Designing a nanobody against a bacterial four-helix bundle protein

The target is a bacterial four-helix bundle protein, and the sequence used here may be one domain of it. The binding site lies mainly on helices near the two ends of the chain, with a few loop residues, and mixes positively charged and hydrophobic side chains. The binder is a 120-residue nanobody.

Target sequence: MSERINSYRDLKVYKKSFDFQQEIYIITKEFPLEERYSLTDQIRRSSRSIGSNIAEAWQKRLYIAHFISKLTDSDGELAETQHWIDTAYACKYISDEKKSKLFIDSEEIGRMLGGMINKPEKFCKENN

Starting nanobody: QVQLQESGGGSVQAGGSLRLSCVASGSIINIISVDWYRQAPGKQRELVAGIDLNDLIFYGDFVKGRFTISRDNAKNTVYLQMDSLKPEDTAVYYCAASEYRGSYGSTEYWGHGTQVTVSS

The predicted pose of the binder on its target:
Amino acid sequence: MSERINSYRDLKVYKKSFDFQQEIYIITKEFPLEERYSLTDQIRRSSRSIGSNIAEAWQKRLYIAHFISKLTDSDGELAETQHWIDTAYACKYISDEKKSKLFIDSEEIGRMLGGMINKPEKFCKENN
Amino acid sequence: QVQLQESGGGSVQAGGSLRLSCVASGSIINIISVDWYRQAPGKQRELVAGIDLNDLIFYGDFVKGRFTISRDNAKNTVYLQMDSLKPEDTAVYYCAASEYRGSYGSTEYWGHGTQVTVSS
């Protein structure tokens, strides 16, 4: 039986993005306090923006251009988060294993975003 | 590489049912959607149904509730249950998978097709 998607909350990409940002929240609790207003702030902001942009995209799917625009914003925040993960690794704040796990999770999110952007007409209300 | 194999086609009387299967094998980690298309002689290929990674399901307008797409991830198989078949459903049915290649691009893989024939 097919699943019904009545809210952005039902999207697997949204659920995975939320879990990902929560993992970022937890690991950053152990970053040095000197990063509080720099790396920690930046990675938390960018990771949280992934899901918020997905939610906005879903609500704007009446128009394909708006849907795509918000999904590419989300993908941009995903890429920025990957940059901060590399930064945290270079600073020795996270292990090889944790970095690899975060990249596996983020790359899955990226594929899901890419799929929606690649075939937006399947999600949008606008008749093309 | 991704390989797709369709099965389940055949001949049936109008009003009958068929279930098509599409089995995917190979390097399938990057598959983001699987779609069924059909092509009748002299006509353009048209989307019948599709399912993506979010389990969002799409049907062509002509389906009108007669067909149901589903997925069994354990078997890497996508099914198309076709009920209340009509002679105009006669076509070769193709399974297509989209592999994400980054930068919002994709590569399409196609099966060889399976014939569906619906007699009056």

Residues are numbered sequentially along each chain, without an antibody numbering scheme. All structures and outcomes here are computed predictions of the interface, not measurements.

In the starting design, CDR1 lies against the target's Arg111, Gly115 and Lys122. CDR2 reaches target residues including Ile5, Leu11 to Val13, Met112 and Phe123, while CDR3 runs along the target from Arg111 to Lys119 and out to Thr72 and Asp75. Each variant is compared with the parent, the best design up to that point.

The first variant puts threonine in place of Tyr104, a CDR3 residue that rests on the target's Thr72, Asp75 and Ile117 and hydrogen-bonds to Asp75 and, through its backbone, Asn118. The mutation is expected to hurt and is dropped. No reliable pose emerges, but threonine may be too short to cover the surface that the ring does.

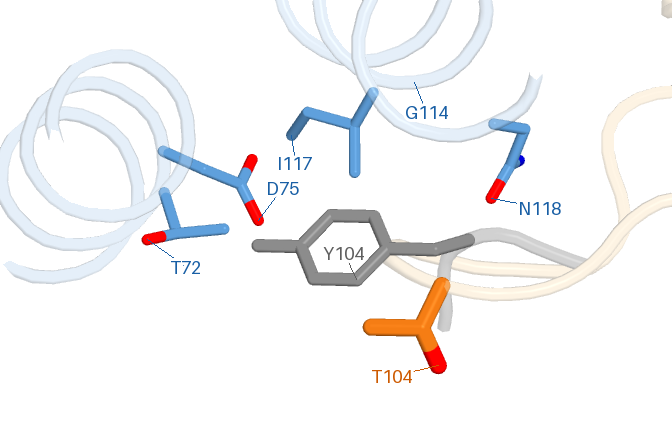
Threonine in place of Tyr104 near target Thr72, Asp75 and Ile117, with the old side chain gray, the new one orange and target residues blue. In every panel, a dashed line is a polar contact in that particular model; the text follows the consensus of the predictions, so the two can differ.

The next variant combines histidine in place of Asn30, serine in place of Asp35 and phenylalanine in place of Leu56. In the parent, Asn30 touches target Arg111, Asp35 forms a salt bridge with target Lys122, and Leu56 sits against target Ile5 and Phe123. Together the mutations are expected to hurt, so the parent stays. The complex cannot be modelled with confidence. Losing the salt bridge is a plausible cost, though the three effects cannot be separated.

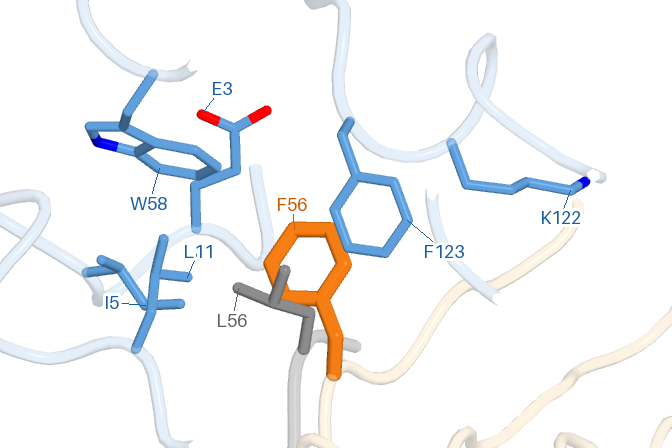
Phenylalanine in place of Leu56, with target Ile5, Leu11, Lys122 and Phe123.

In CDR3, serine goes in place of Gly105, which only grazes target Asn118. This is expected to help, and Ser105 joins the parent. The serine makes just as little contact, but its neighbor Tyr104 now also rests on target Gly114. Serine is less flexible than glycine and may steady the loop.

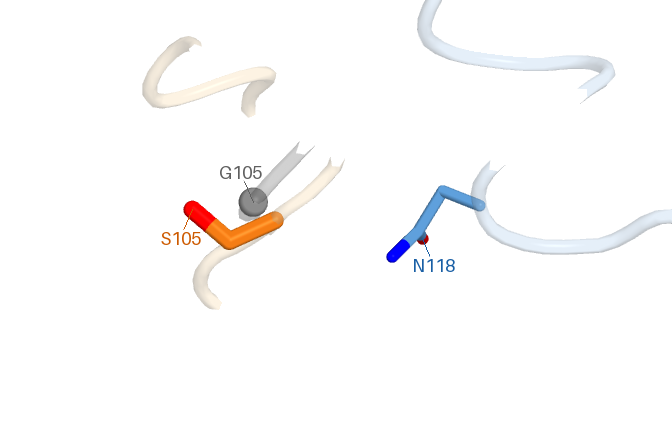
Serine in place of Gly105, beside target Asn118.

Another variant has phenylalanine in place of Leu53, a CDR2 residue lying against target Met112. It is expected to hurt, and leucine stays. The ring touches both Met112 and Gly115 of the target, while the nanobody's Tyr104 loses its backbone hydrogen bond to target Asn118. The extra bulk may disturb how CDR3 sits on the same helix.

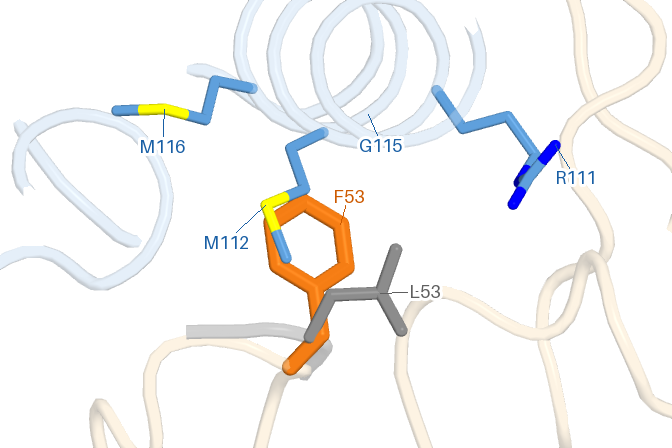
Phenylalanine in place of Leu53, with target Arg111, Met112, Gly115 and Met116.

Next come isoleucine in place of Asp52, glutamine in place of Asp55 and arginine in place of Tyr100. In CDR2, Asp52 touches target Phe123 and Asp55 pairs with target Lys12, while Tyr100 in CDR3 covers target Arg111 and Gly114. The set is expected to hurt badly and is discarded. It yields no trustworthy pose. Removing two negative charges and adding a positive one probably suits this basic surface poorly, and the lost ring may matter too.

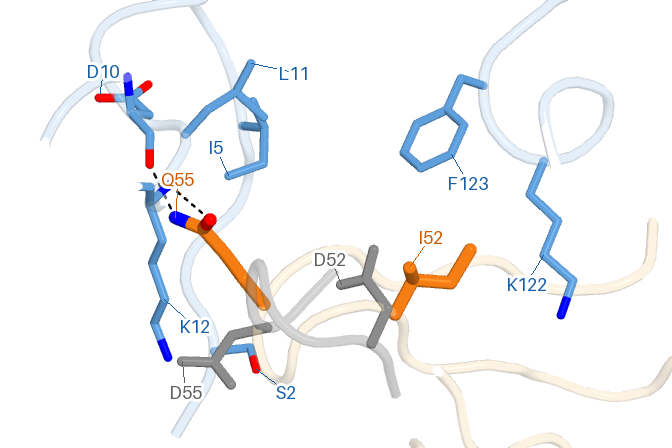
Glutamine in place of Asp55 and isoleucine in place of Asp52, with target Leu11, Lys12, Lys122 and Phe123.

Glutamine in place of Asn54 lengthens a CDR2 side chain that touches the target's Leu11 and Lys12 and hydrogen-bonds to the backbone of its Lys12 and Val13. Little difference is expected, and the parent keeps asparagine. Glutamine preserves both hydrogen bonds and lies against target Lys12, Val13 and Met112. Elsewhere, the nanobody's Ser33 and Asp35 engage target Lys119, and its Tyr104 leaves target Gly114. Either amide seems able to hold this stretch of backbone.

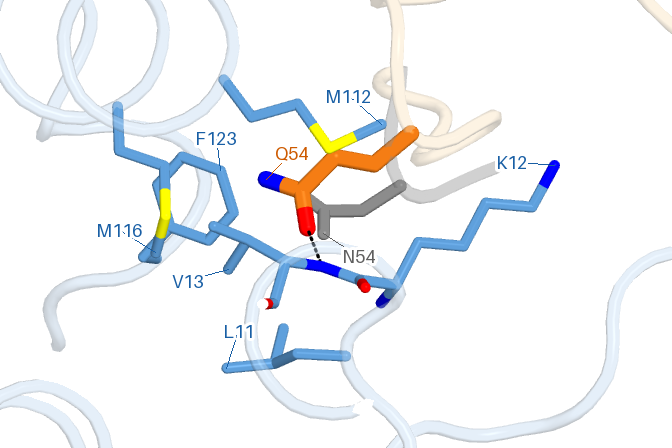
Glutamine in place of Asn54, with target Leu11, Lys12, Val13 and Met112.

The following variant carries arginine in place of Ser105, which has only a glancing contact with target Asn118. It is expected neither to help nor to hurt, so serine remains. Arginine also just brushes Asn118. Since such different side chains fare alike, the earlier gain may have come simply from replacing glycine.

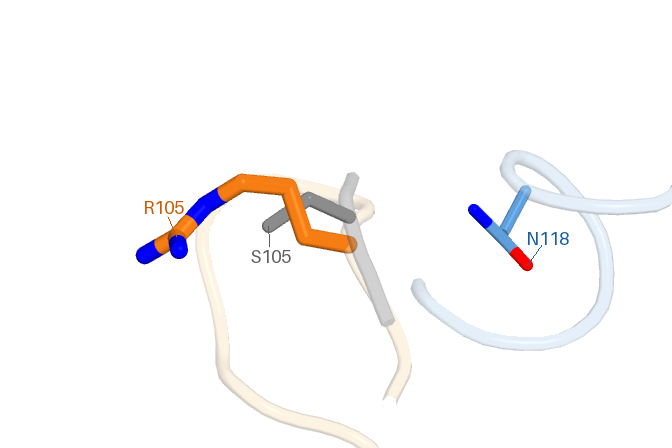
Arginine in place of Ser105, beside target Asn118.

One variant changes all three CDRs, with aspartate in place of Ser33, leucine in place of Ile57 and threonine in place of Ser98. Ser33 scarcely reaches target Lys119 and Lys122, the backbone of Ile57 hydrogen-bonds to target Glu3, and Ser98 hydrogen-bonds to target Lys119. The combination is expected to help, and all three mutations are carried forward.

The nanobody settles into a shifted pose. Its Asp33 and Asp35 both form new salt bridges with target Lys119, and Thr98 keeps the hydrogen bond to that lysine while also pressing against it. Leu57 only skims target Ser2. In CDR3, Tyr100 gains contact with target Gly115, Ser103 takes over from Tyr104 in hydrogen-bonding to target Asp75, and Tyr104 leaves target Thr72. Better pairing around the lysine is a likely source of the gain, though no mutation is tested alone.

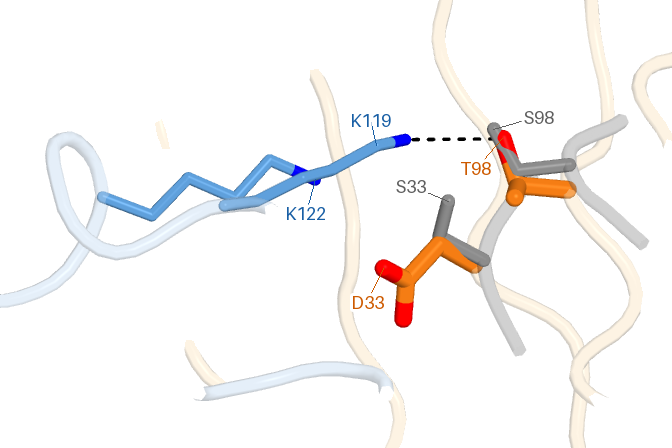
Aspartate in place of Ser33 and threonine in place of Ser98, with target Lys119 and Lys122.

This parent then receives tryptophan in place of Asp33, glutamine in place of Leu56 and aspartate in place of Phe58. Asp33 pairs with target Lys119, Leu56 sits on target Ile5 and Phe123, and Phe58 lies along target Lys122. These mutations are expected to hurt and are not kept. The pose moves again, with Trp33 spreading over target Gly115, Lys119, Lys122 and Phe123. Gln56 hydrogen-bonds to the backbone of target Lys122, and Asp58 forms a salt bridge with its side chain. The new contacts apparently do not repay the loss of the Asp33 salt bridge and two hydrophobic CDR2 side chains.

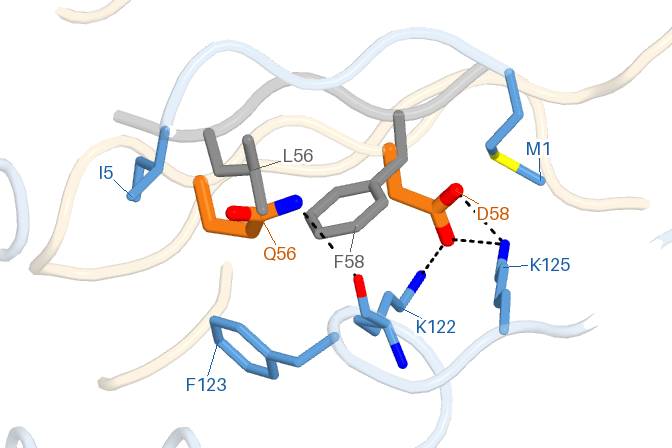
Glutamine in place of Leu56 and aspartate in place of Phe58, with target Ile5, Lys122 and Phe123.

Another set has lysine in place of Phe58, aspartate in place of Tyr100 and tyrosine in place of Arg101. Phe58 rests on target Lys122, Tyr100 covers target Arg111, Gly114 and Gly115, and Arg101 hardly meets target Arg111. The variant is expected to hurt greatly, and the parent stands. Its pose is too uncertain to read contacts from, but removing two aromatic rings from the interface is a plausible cause.

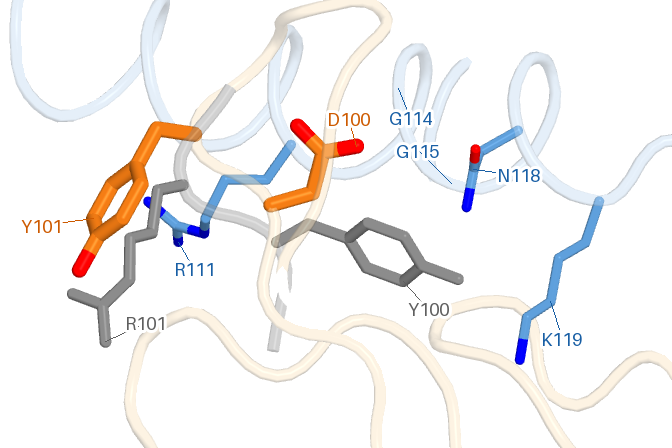
Aspartate in place of Tyr100 and tyrosine in place of Arg101, with target Arg111, Gly114 and Gly115.

Within CDR3, glutamine goes in place of Tyr100, leucine in place of Ser103 and leucine in place of Tyr104. Tyr100 lies over target Arg111, Gly114 and Gly115, and Ser103 hydrogen-bonds to target Asp75 and, by its backbone, Asn118. Tyr104 by now only grazes target Thr72 and Asp75. These changes are expected to hurt severely and are dropped. Gln100 touches the same residues as the tyrosine, Leu103 lies against target Asp75 and Ile117 without either hydrogen bond, and Leu104 makes almost no contact. Glutamine may cover the glycines less well than a flat ring, and leucine may crowd the target's aspartate, but neither effect is isolated.

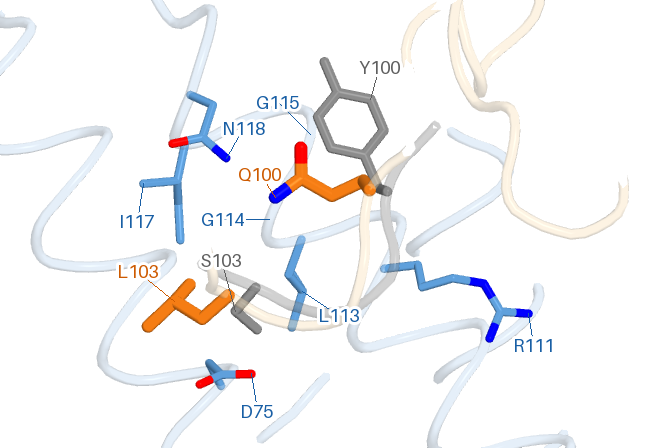
Glutamine in place of Tyr100 and leucine in place of Ser103, with target Asp75, Arg111, Gly114, Gly115 and Ile117.

A single mutation puts alanine in place of Ser103, the residue hydrogen-bonded to target Asp75 and Asn118. It is expected to help and becomes part of the parent. Alanine keeps the backbone bond to Asn118 and gives up the one to Asp75. That bond may have been worth less than the cost of stripping water from the hydroxyl, leaving a small nonpolar group the better fit.

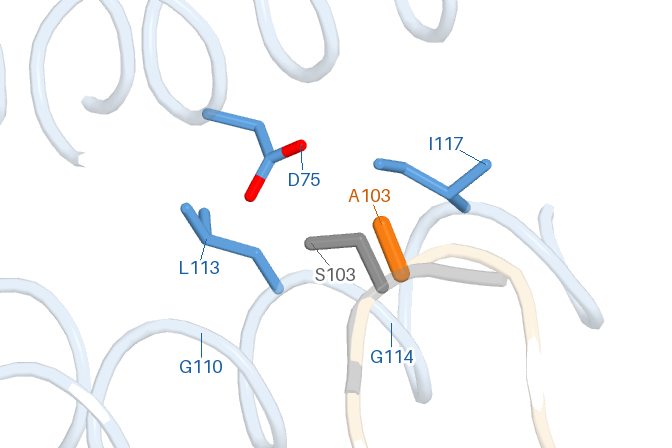
Alanine in place of Ser103, with target Asp75, Leu113, Gly114 and Ile117.

In CDR1, leucine goes in place of Ile32, which has no consistent target contact in this parent. The swap is expected to help and is kept. Leucine has no consistent contact either, although the nanobody's Leu53 now reaches target Arg111 and its Tyr100 reaches target Asn118. Direct contacts do not explain the result, which may reflect a subtle change in loop shape.

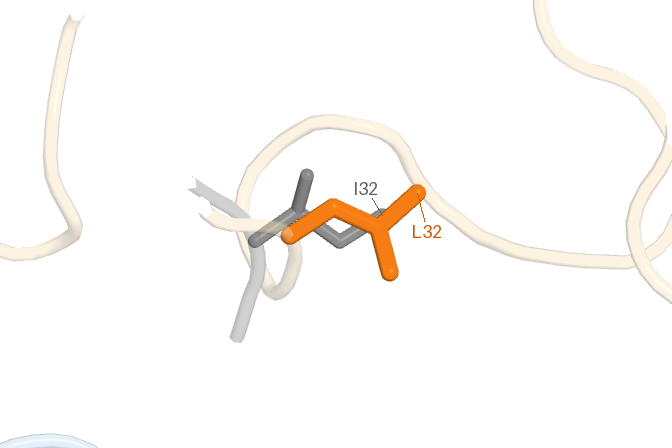
Leucine in place of Ile32, with no target residue near enough to be drawn.

Tryptophan in place of Asn54 replaces the amide that touches target Leu11 and Lys12 and holds the target backbone at Lys12 and Val13. This is expected to hurt a great deal, so asparagine stays. Tryptophan lies against target Lys12 and Met112, and its own backbone hydrogen-bonds to Lys12, but the amide's bonds are gone. The nanobody's Asp52 and Leu53 also lose contact with target Phe123 and Arg111, respectively. Given that glutamine is tolerated, the position probably needs an amide and has little room for a large ring.

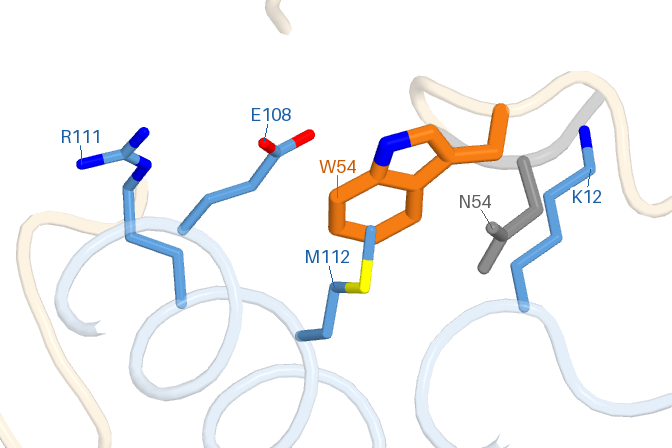
Tryptophan in place of Asn54, with the old nanobody laid onto the new pose, near target Lys12, Arg111 and Met112.

Arginine in place of Asp33 reverses the charge of a residue that now forms salt bridges with both Lys119 and Lys122 of the target. The mutation is expected to hurt badly and is rejected. No dependable pose is found. Repulsion from the two lysines is the likely reason, perhaps compounded by arginine's size.

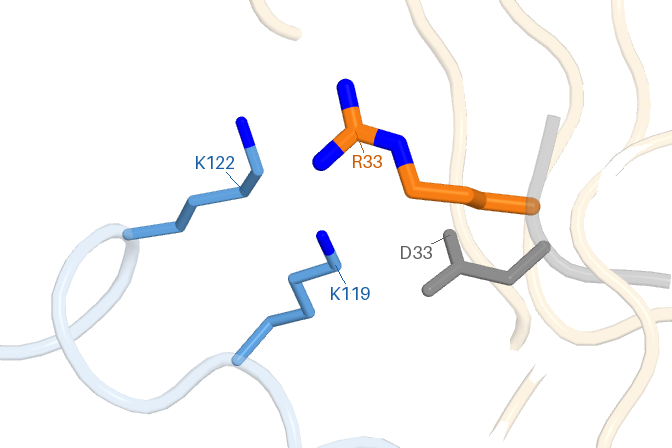
Arginine in place of Asp33, with target Lys119 and Lys122.

A further variant has tyrosine in place of Leu57, glutamate in place of Phe58 and serine in place of Gly102. Phe58 rests on target Lys122 and Phe123, whereas Leu57 only brushes target Ser2 and Gly102 skims the target helix between Gly110 and Asn118. The trio is expected to hurt substantially and is not kept. None of the new residues makes firm contact. The nanobody's Ala103 gains target Ile117, but its Asp33, Asp52 and Tyr100 lose target Lys119, Phe123 and Arg111, respectively. Losing the Phe58 ring may loosen the interface, though the other mutations could contribute.

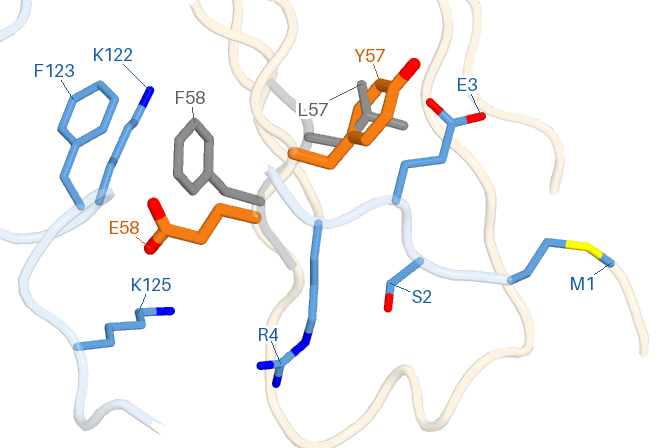
Glutamate in place of Phe58 and tyrosine in place of Leu57, with target Ser2, Glu3, Lys122 and Phe123.

The best design overall differs from the start by carrying Leu32, Asp33, Leu57, Thr98, Ala103 and Ser105. Together these mutations are expected to help greatly, and the interface is predicted with confidence.

Final nanobody: QVQLQESGGGSVQAGGSLRLSCVASGSIINILDVDWYRQAPGKQRELVAGIDLNDLLFYGDFVKGRFTISRDNAKNTVYLQMDSLKPEDTAVYYCAATEYRGAYSSTEYWGHGTQVTVSS

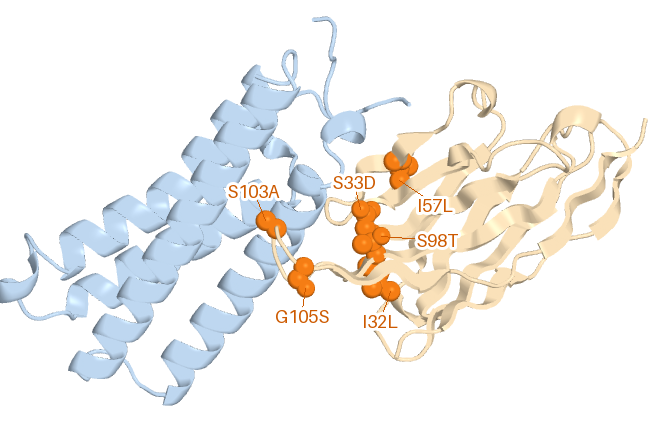
The whole final complex, with the target pale blue, the nanobody pale orange and the side chains that differ from the start as orange spheres.

The predictions favor a binder that meets the target's Lys119 and Lys122 with acidic side chains at positions 33 and 35, supported by a hydroxyl at 98. They favor an amide at binder position 54 for the target backbone at Lys12 and Val13, and leucine at 53 against target Met112. Hydrophobic residues at binder positions 56 and 58 appear to suit the target patch of Ile5, Lys122 and Phe123, as does tyrosine at 100 over target Gly114 and Gly115, although these three are changed only in combinations. A small residue is favored at binder position 103, with its backbone bonded to target Asn118. Nanobody positions with little direct contact also count, with leucine preferred at 32 and serine or arginine over glycine at 105.

The predictions argue against positive charge at binder position 33, large rings at 53 or 54 and, at least in the starting pose, threonine at 104. Every combination that replaces the nanobody's Phe58 or Tyr100 with a polar or charged residue is also expected to hurt, even when it creates new contacts.